Designing a nanobody against the CUB domain of rat neuropilin-1

Target sequence: CGGTIKIENPGYLTSPGYPHSYHPSEKCEWLIQAPEPYQRIMINFNPHFDLEDRDCKYDYVEVIDGENEGGRLWGKFCGKIAPSPVVSSGPFLFIKFVSDYETHGAGFSIRYEIF

Starting nanobody, numbered sequentially rather than by an antibody scheme: DVQLVESGGGLVQAGGSLRVSCAASGRTLDDYLTGWFRQAPGKEREFVAAIDGSDDSTYYADSVKGRFTISRDSAKNTVYLQMNSLKPEDTAVYYCAAVRVSYDDDTGRKYNDLYWGQGTQVTVSS

Here is the predicted structure of the unmutated complex.
Amino acid sequence: CGGTIKIENPGYLTSPGYPHSYHPSEKCEWLIQAPEPYQRIMINFNPHFDLEDRDCKYDYVEVIDGENEGGRLWGKFCGKIAPSPVVSSGPFLFIKFVSDYETHGAGFSIRYEIF
Amino acid sequence: DVQLVESGGGLVQAGGSLRVSCAASGRTLDDYLTGWFRQAPGKEREFVAAIDGSDDSTYYADSVKGRFTISRDSAKNTVYLQMNSLKPEDTAVYYCAAVRVSYDDDTGRKYNDLYWGQGTQVTVSS
């Protein structure tokens, strides 16, 4: 799981196993990159979203504005309510998914596109 | 907080022109990146064009470059999409969206003020 996604067309990324139970002990990192530096990235979460909610300490998806973990945080998400859409401030979004040894839930699916 | 209302859609013959408008109320679009998206039947939504309210920079999808022009009138708080040399492939519902990146002082996190209109139908006949 993870890797660099250079957007040319709208696409999807998911927690491993989505929409069936997400895999335990995962650490997935995606860099989503727009083709041109003036472009922005929009992501939308599928409403079928479920990461075990323990204050997002163990199972979470994290959205960061920038090329890596050092960027500015958009949000760290868990629970059953899909996050609101995100539009990046530049041509990068960094997505991190972490799961613990014990997992329950469908996980998540993100649709990415140029804005 | 911001309401977007599209208008100006309709039926036009191939080769023709049409201008659609996105009128905003509640807040000025001067701080927003405002864009047009379209969705044809059975297809996923796609980006068409955007204009940055802060500096009037414009951006276009390759499929519409040279045919479509985005502009805005800050006095009317309205963004326009002038569509020339229309093709049947341009048939779609056209949606206006406006976004501003904000910063939450309490959490230190970024968030969006993102708004969508209801859409306006453009139909291009051969």
């Amino acid at each position: 799981c993870g890797g660099t996604i250079k957007i040319e067309n709208p696409g999807y990324l998911t927690s491993p196993g989505y929409p069936h139970s997400y895999h335990p002990s995962e650490k997935c990192e995606w860099l989503i990159q727009a083709p041109e530096p003036y472009q922005r990235i929009m992501i939308n979460f599928n409403p079928h979203f479920d990461l075990e909610d323990r204050d997002c300490k163990y199972d979470y998806v994290e959205v960061i504005d920038g090329e890596n973990e050092g960027g500015r945080l958009w949000g760290k998400f868990c629970g059953k309510i899909a996050p609101s859409p995100v539009v990046s401030s530049g041509p990068f979004l960094f997505i991190k998914f972490v799961s613990d040894y014990e997992t329950h839930g469908a996980g998540f699916s993100i649709r990415y596109e140029i804005f | 907080d911001v309401q977007l209302v599209e208008s100006g859609g309709g039926l036009v013959q191939a080769g023709g022109s049409l201008r659609v408008s996105c009128a905003a109320s509640g807040r000025t679009l001067d701080d927003y990146l405002t864009g047009w998206f379209r969705q044809a039947p059975g297809k996923e939504r796609e980006f068409v064009a955007a204009i940055d309210g802060s500096d009037d920079s414009t951006y276009y999808a390759d499929s519409v470059k040279g045919r479509f022009t985005i502009s805005r009138d800050s006095a009317k708080n309205t963004v326009y999409l002038q569509m020339n040399s229309l093709k049947p492939e341009d048939t779609a519902v056209y949606y206006c969206a406006a976004v501003r990146v904000s910063y939450d002082d309490d959490t230190g996190r970024k968030y969006n003020d993102l708004y969508w209109g209801q859409g306006t139908q453009v139909t291009v006949s051969s």

All structures and binding outcomes described here are computed predictions, not measurements.

1. The starting nanobody is the first incumbent, or best design so far. Its Leu114, in the CDR3 loop, rests against target Pro85. If Leu114 to Tyr is introduced, is binding predicted to drop? Result: Yes, it is predicted to drop sharply, and the incumbent stays. The candidate cannot be placed reliably on the target, so a poor fit for the larger ring is only a guess.

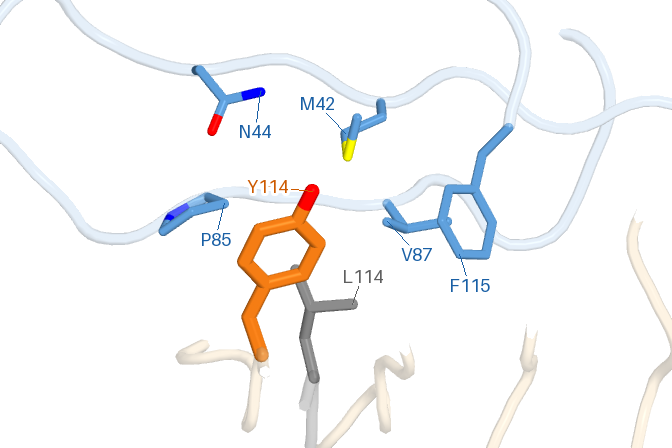
Binder Leu114 to Tyr, with the old side chain gray, the new one orange, and target Met42, Asn44, Pro85, Val87 and Phe115 blue. In every panel, a dashed line is a polar contact in that particular model; the description keeps to bonds found in a majority of the models.

2. Binder Val99, in CDR3, touches target Val87 and Phe115. How would Val99 to Ile change the interaction? Result: It is predicted to weaken it greatly, so Val stays. Ile keeps both partners, but binder Asn112 loses its packing and hydrogen bond with target Val87. One extra carbon may be enough to crowd this hydrophobic spot.

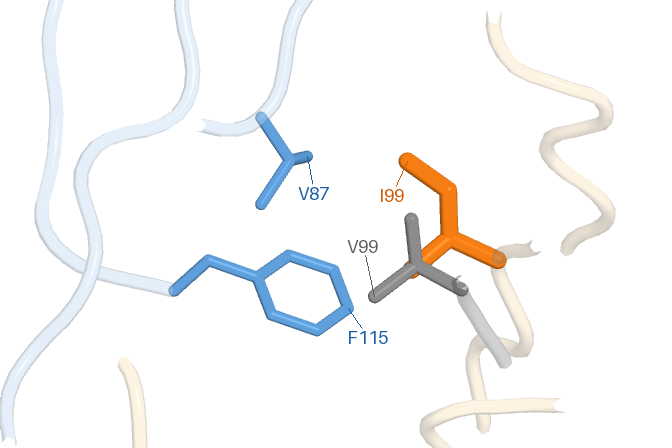
Binder Val99 to Ile, beside target Val87 and Phe115.

3. Binder Val101, also in CDR3, lies against target Trp74 and Ser89. Does Val101 to Ala make a better binder than the incumbent? Result: No, it is predicted to be poorer and is set aside. Ala makes no lasting contact with the target, probably because a lone methyl group is too short.

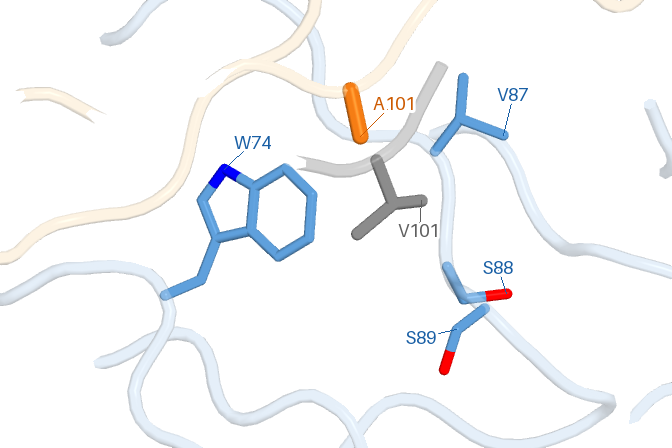
Binder Val101 to Ala, with target Trp74, Val87, Ser88 and Ser89.

4. Only substitutions that improve predicted binding are kept. Does binder Leu114 to His, at the contact with target Pro85, qualify? Result: It does not; predicted binding goes down. His touches target Met42, Pro85, Val87 and Phe115 and hydrogen bonds to the Pro85 backbone. However, the nanobody shifts, and despite gains elsewhere, binder Leu33 leaves target Phe115 and binder Phe37 leaves target Met42. Fitting the ring seems to cost existing hydrophobic packing.

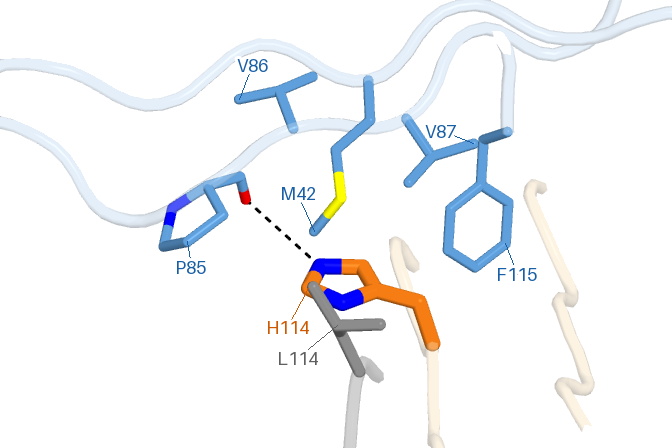
Binder Leu114 to His, among target Met42, Pro85, Val86, Val87 and Phe115.

5. Assume binder Val99 to Gln replaces the side chain that meets target Val87 and Phe115. Is binding predicted to fall? Result: Yes, a large fall is predicted, and Val is retained. No dependable bound arrangement emerges. A longer, polar side chain plausibly suits these nonpolar neighbours badly, since their side chains offer its amide no hydrogen bonds.

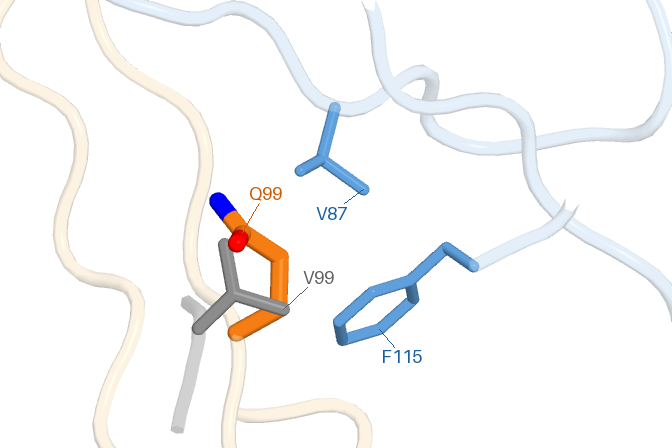
Binder Val99 to Gln, near target Val87 and Phe115.

6. Binder Asn112, in CDR3, contacts target Trp74, Val86 and Val87 and hydrogen bonds to the Val87 backbone. What would Asn112 to Tyr do to the interaction? Result: It is expected to weaken it, so the incumbent stands. Tyr keeps those contacts and adds target Pro85, while binder Lys110 loses its packing against target Arg72. The long aromatic side chain may disturb the surrounding loop, though the contacts do not clearly explain the loss.

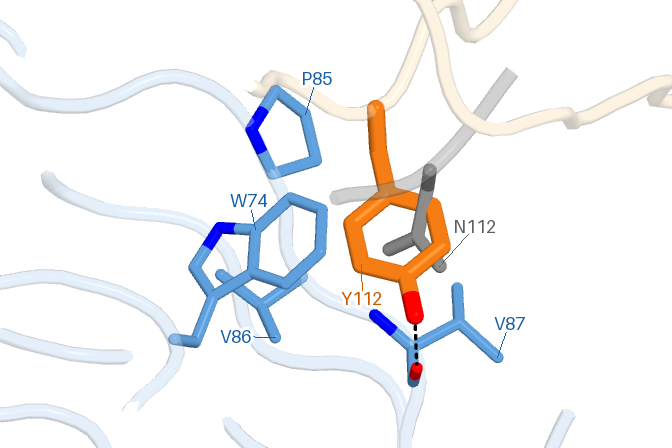
Binder Asn112 to Tyr, with target Trp74, Pro85, Val86 and Val87.

7. Binder Val101 to Ile enlarges the residue touching target Trp74 and Ser89. Is this candidate a better binder than the incumbent? Result: No, the two are predicted to be about level, and Val stays. Ile reaches the same partners, perhaps because it shares valine's branch at the beta carbon, next to the backbone.

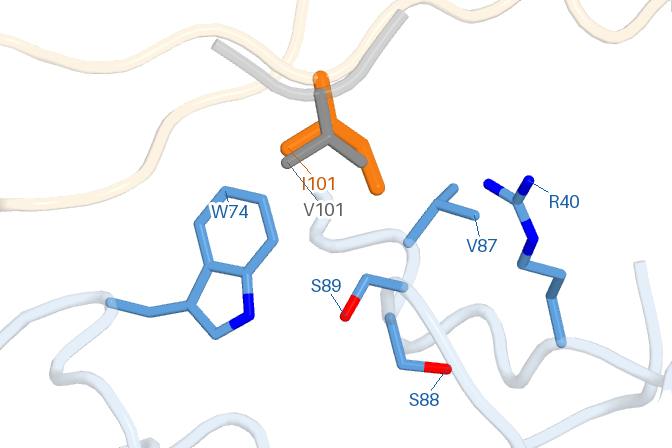
Binder Val101 to Ile, with target Arg40, Trp74, Val87, Ser88 and Ser89.

8. Binder Asn112 to His alters the residue lying against target Trp74, Val86 and Val87. Does it earn a place? Result: It does; predicted binding goes up, and this candidate becomes the incumbent. His touches target Trp74 and Val86 and preserves the hydrogen bond to the Val87 backbone. Nearby, binder Tyr103 gains a hydrogen bond to target Asp65, and binder Asp105 a salt bridge with target Arg72. Binder Lys110 stops packing against that arginine and hydrogen bonds to the backbone of target Trp74. A polar ring smaller than tyrosine's may let the loop settle into these pairings.

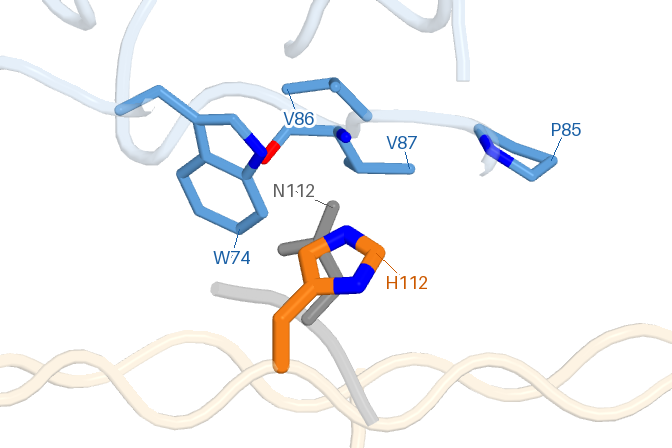
Binder Asn112 to His, beside target Trp74, Pro85, Val86 and Val87.

9. Binder Lys110, in CDR3, now leans on target Trp74 and hydrogen bonds to its backbone. With Lys110 to Leu, is binding predicted to drop? Result: Yes, it is predicted to drop, so Lys stays. Leu touches target Asp65, Arg72 and Trp74, and its backbone bonds to that of target Leu73. But the bond to target Trp74 disappears, as do the hydrogen bond of binder Tyr103 and the salt bridge of binder Asp105. Added packing apparently cannot replace this polar network.

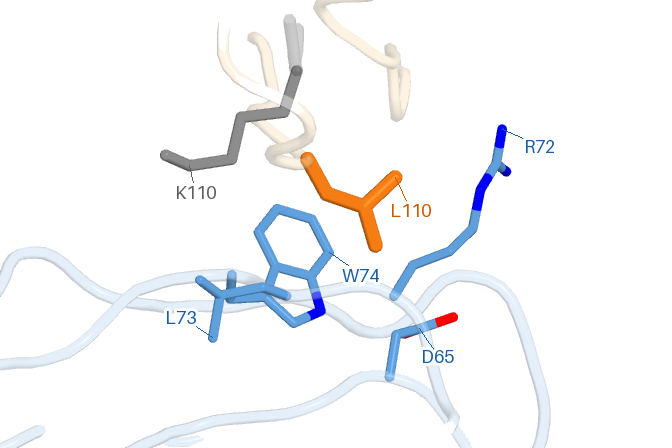
Binder Lys110 to Leu, with target Asp65, Arg72, Leu73 and Trp74.

10. In the incumbent, binder Leu114 only grazes target Met42, Pro85, Val87 and Phe115. How would Leu114 to Phe affect the interaction? Result: It is predicted to weaken it severely and is dropped. Phe sits against all of these residues, so the contacts alone do not explain the outcome. A rigid ring may fit this space less comfortably than leucine does.

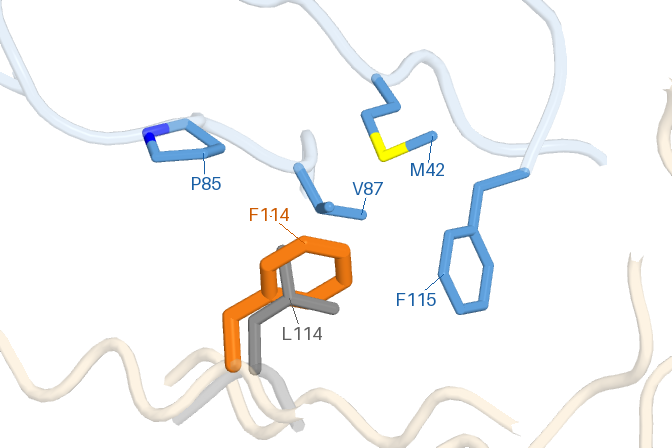
Binder Leu114 to Phe, among target Met42, Pro85, Val87 and Phe115.

11. Binder Tyr59, in CDR2, rests on target Tyr38. Does the Tyr59 to Glu candidate bind better than the incumbent? Result: No, it is predicted to bind far more poorly, and Tyr remains. Its placement on the target is uncertain. Exchanging an aromatic ring for a negative charge probably removes useful packing.

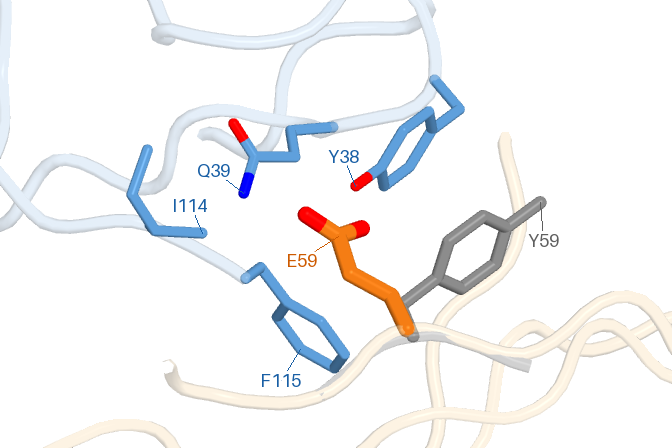
Binder Tyr59 to Glu, laid onto the earlier design's pose, with target Tyr38, Gln39, Ile114 and Phe115.

12. Binder Val101 currently touches target Ser89. Does Val101 to Leu qualify as an improvement? Result: It does not; computed binding falls steeply. Leu finds no stable partner, and the nanobody moves. Binder Tyr111 reaches target Arg40 and Val87, but hydrogen bonds break between binder Glu44 and target Tyr12 and between binder Tyr103 and target Asp65. Since the equally large Ile is tolerated, the position of the branch probably matters.

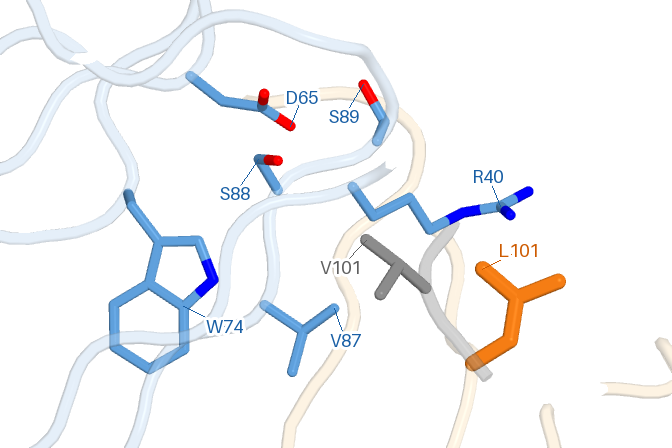
Binder Val101 to Leu, with target residues including Trp74, Val87 and Ser89.

13. Binder Tyr103, in CDR3, contacts target Asp65 and Arg72 and hydrogen bonds to the aspartate. If Tyr103 to Arg is introduced, is binding predicted to decline? Result: Yes, a decline is predicted, and the incumbent holds. Arg has no consistent target contact, and binder framework residues Glu44 and Arg45 lose their hydrogen bonds to target Tyr12 and Arg111, respectively. Repulsion from target Arg72 may outweigh any attraction to the aspartate.

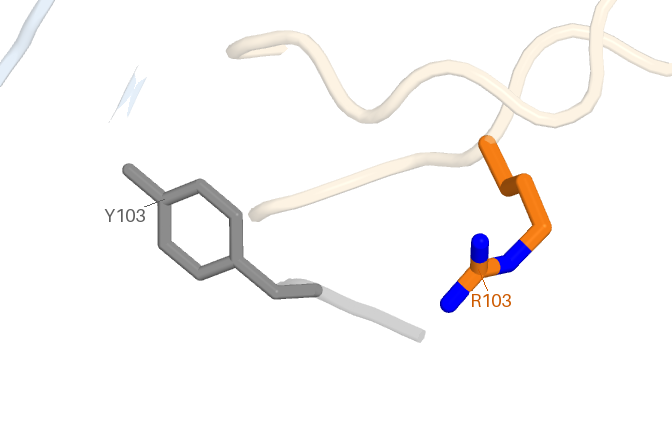
Binder Tyr103 to Arg, with the old binder laid onto the new pose and no target residue close enough to draw.

14. Binder Val101 to Met puts a flexible, unbranched side chain at the contact with target Ser89. How would the interaction change? Result: It is predicted to weaken, so Val is kept. Met holds no steady contact, and binder Glu44 gains target Pro10 while losing its hydrogen bond to target Tyr12 and its packing against target Arg111. This again suggests a preference for beta branching.

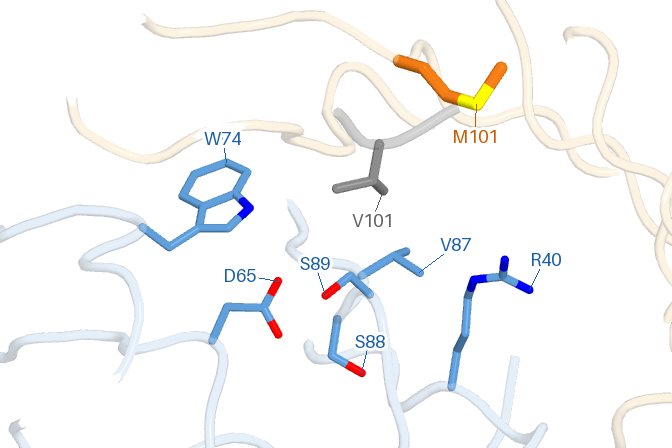
Binder Val101 to Met, with target residues including Trp74, Val87 and Ser89.

15. Binder Leu114 to Trp places the largest side chain where leucine brushes target Met42, Pro85, Val87 and Phe115. Is this the better binder? Result: No, it is predicted to be much poorer and is discarded. No trustworthy complex emerges, and the double ring is probably too bulky for the space.

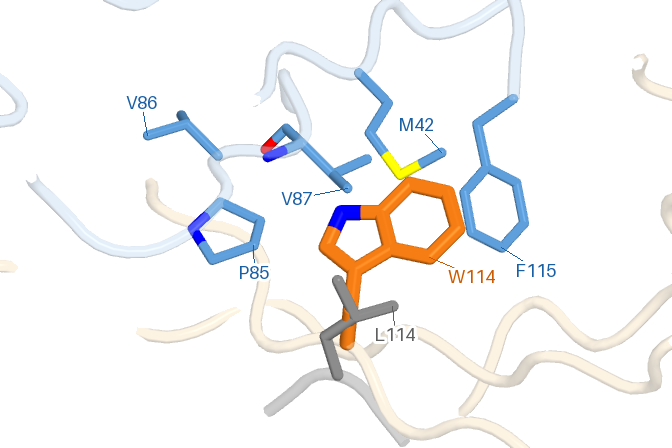
Binder Leu114 to Trp, laid onto the earlier design's pose, with target Met42, Pro85, Val86, Val87 and Phe115.

16. Binder Tyr111, in CDR3, has no persistent contact with the target. Is Tyr111 to Val worth keeping? Result: It is; predicted binding rises, and this candidate, which also carries His112, becomes the incumbent. Val makes no persistent contact either, so the contacts do not explain the gain. An indirect effect on the shape of the loop is one possibility.

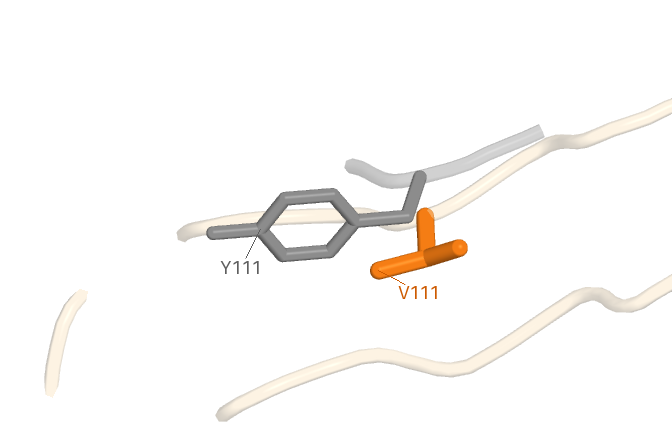
Binder Tyr111 to Val, with no target residue near enough to be shown.

17. With Val111 in place, binder Leu114 touches target Pro85. Assume Leu114 to Phe is introduced in this setting: is binding predicted to drop? Result: Yes, it is predicted to drop, and Leu stays. Phe again meets target Met42, Pro85, Val87 and Phe115. Meanwhile, binder Phe47 loses target Ile114, and binder Tyr59 loses both target Gln39 and its hydrogen bond to the backbone of target Phe115. The ring appears to gain contacts at the expense of other residues.

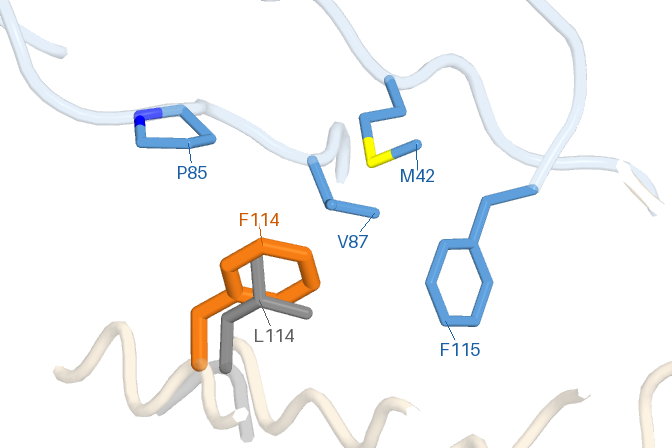
Binder Leu114 to Phe, beside target Met42, Pro85, Val87 and Phe115.

The best design overall combines Asn112 to His with Tyr111 to Val. It is predicted to bind far better than the starting nanobody, and its interface is modelled with confidence.

Final sequence: DVQLVESGGGLVQAGGSLRVSCAASGRTLDDYLTGWFRQAPGKEREFVAAIDGSDDSTYYADSVKGRFTISRDSAKNTVYLQMNSLKPEDTAVYYCAAVRVSYDDDTGRKVHDLYWGQGTQVTVSS

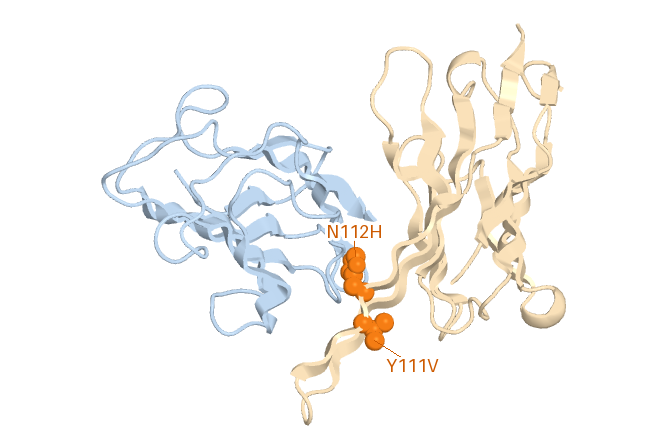
The whole final complex, with the target pale blue, the binder pale orange, and the substituted binder side chains Val111 and His112 as orange spheres.

The predictions favor a binder that fits closely around the target's hydrophobic Met42, Val87 and Phe115. Binder Leu33, Phe37, Phe47, Ala97, Val99 and Trp116 cover this patch, though only Val99 is tested, and it fares much better than Ile or Gln. Alongside, the preferred binder residues are Leu at 114 against target Pro85, beta-branched Val or Ile at 101 against target Ser89, and aromatic Tyr at 59 against target Tyr38.

Polar contacts complete the modelled interface. The binder does best with His112 bonding to the backbone of target Val87, Lys110 to the backbone of target Trp74 and Tyr103 to target Asp65, while binder Asp105 pairs with target Arg72. Binder Glu44 and Arg45, both untested, form salt bridges with target Arg111 and Glu113. At binder position 111, Val is favored over Tyr without any steady contact.

On the binder, the predictions argue against rings at 114, larger side chains at 99, Ala, Leu or Met at 101, Glu at 59, Arg at 103, Leu at 110 and Tyr at 112. They favor preserving the fit of the whole interface over adding contacts at any single position.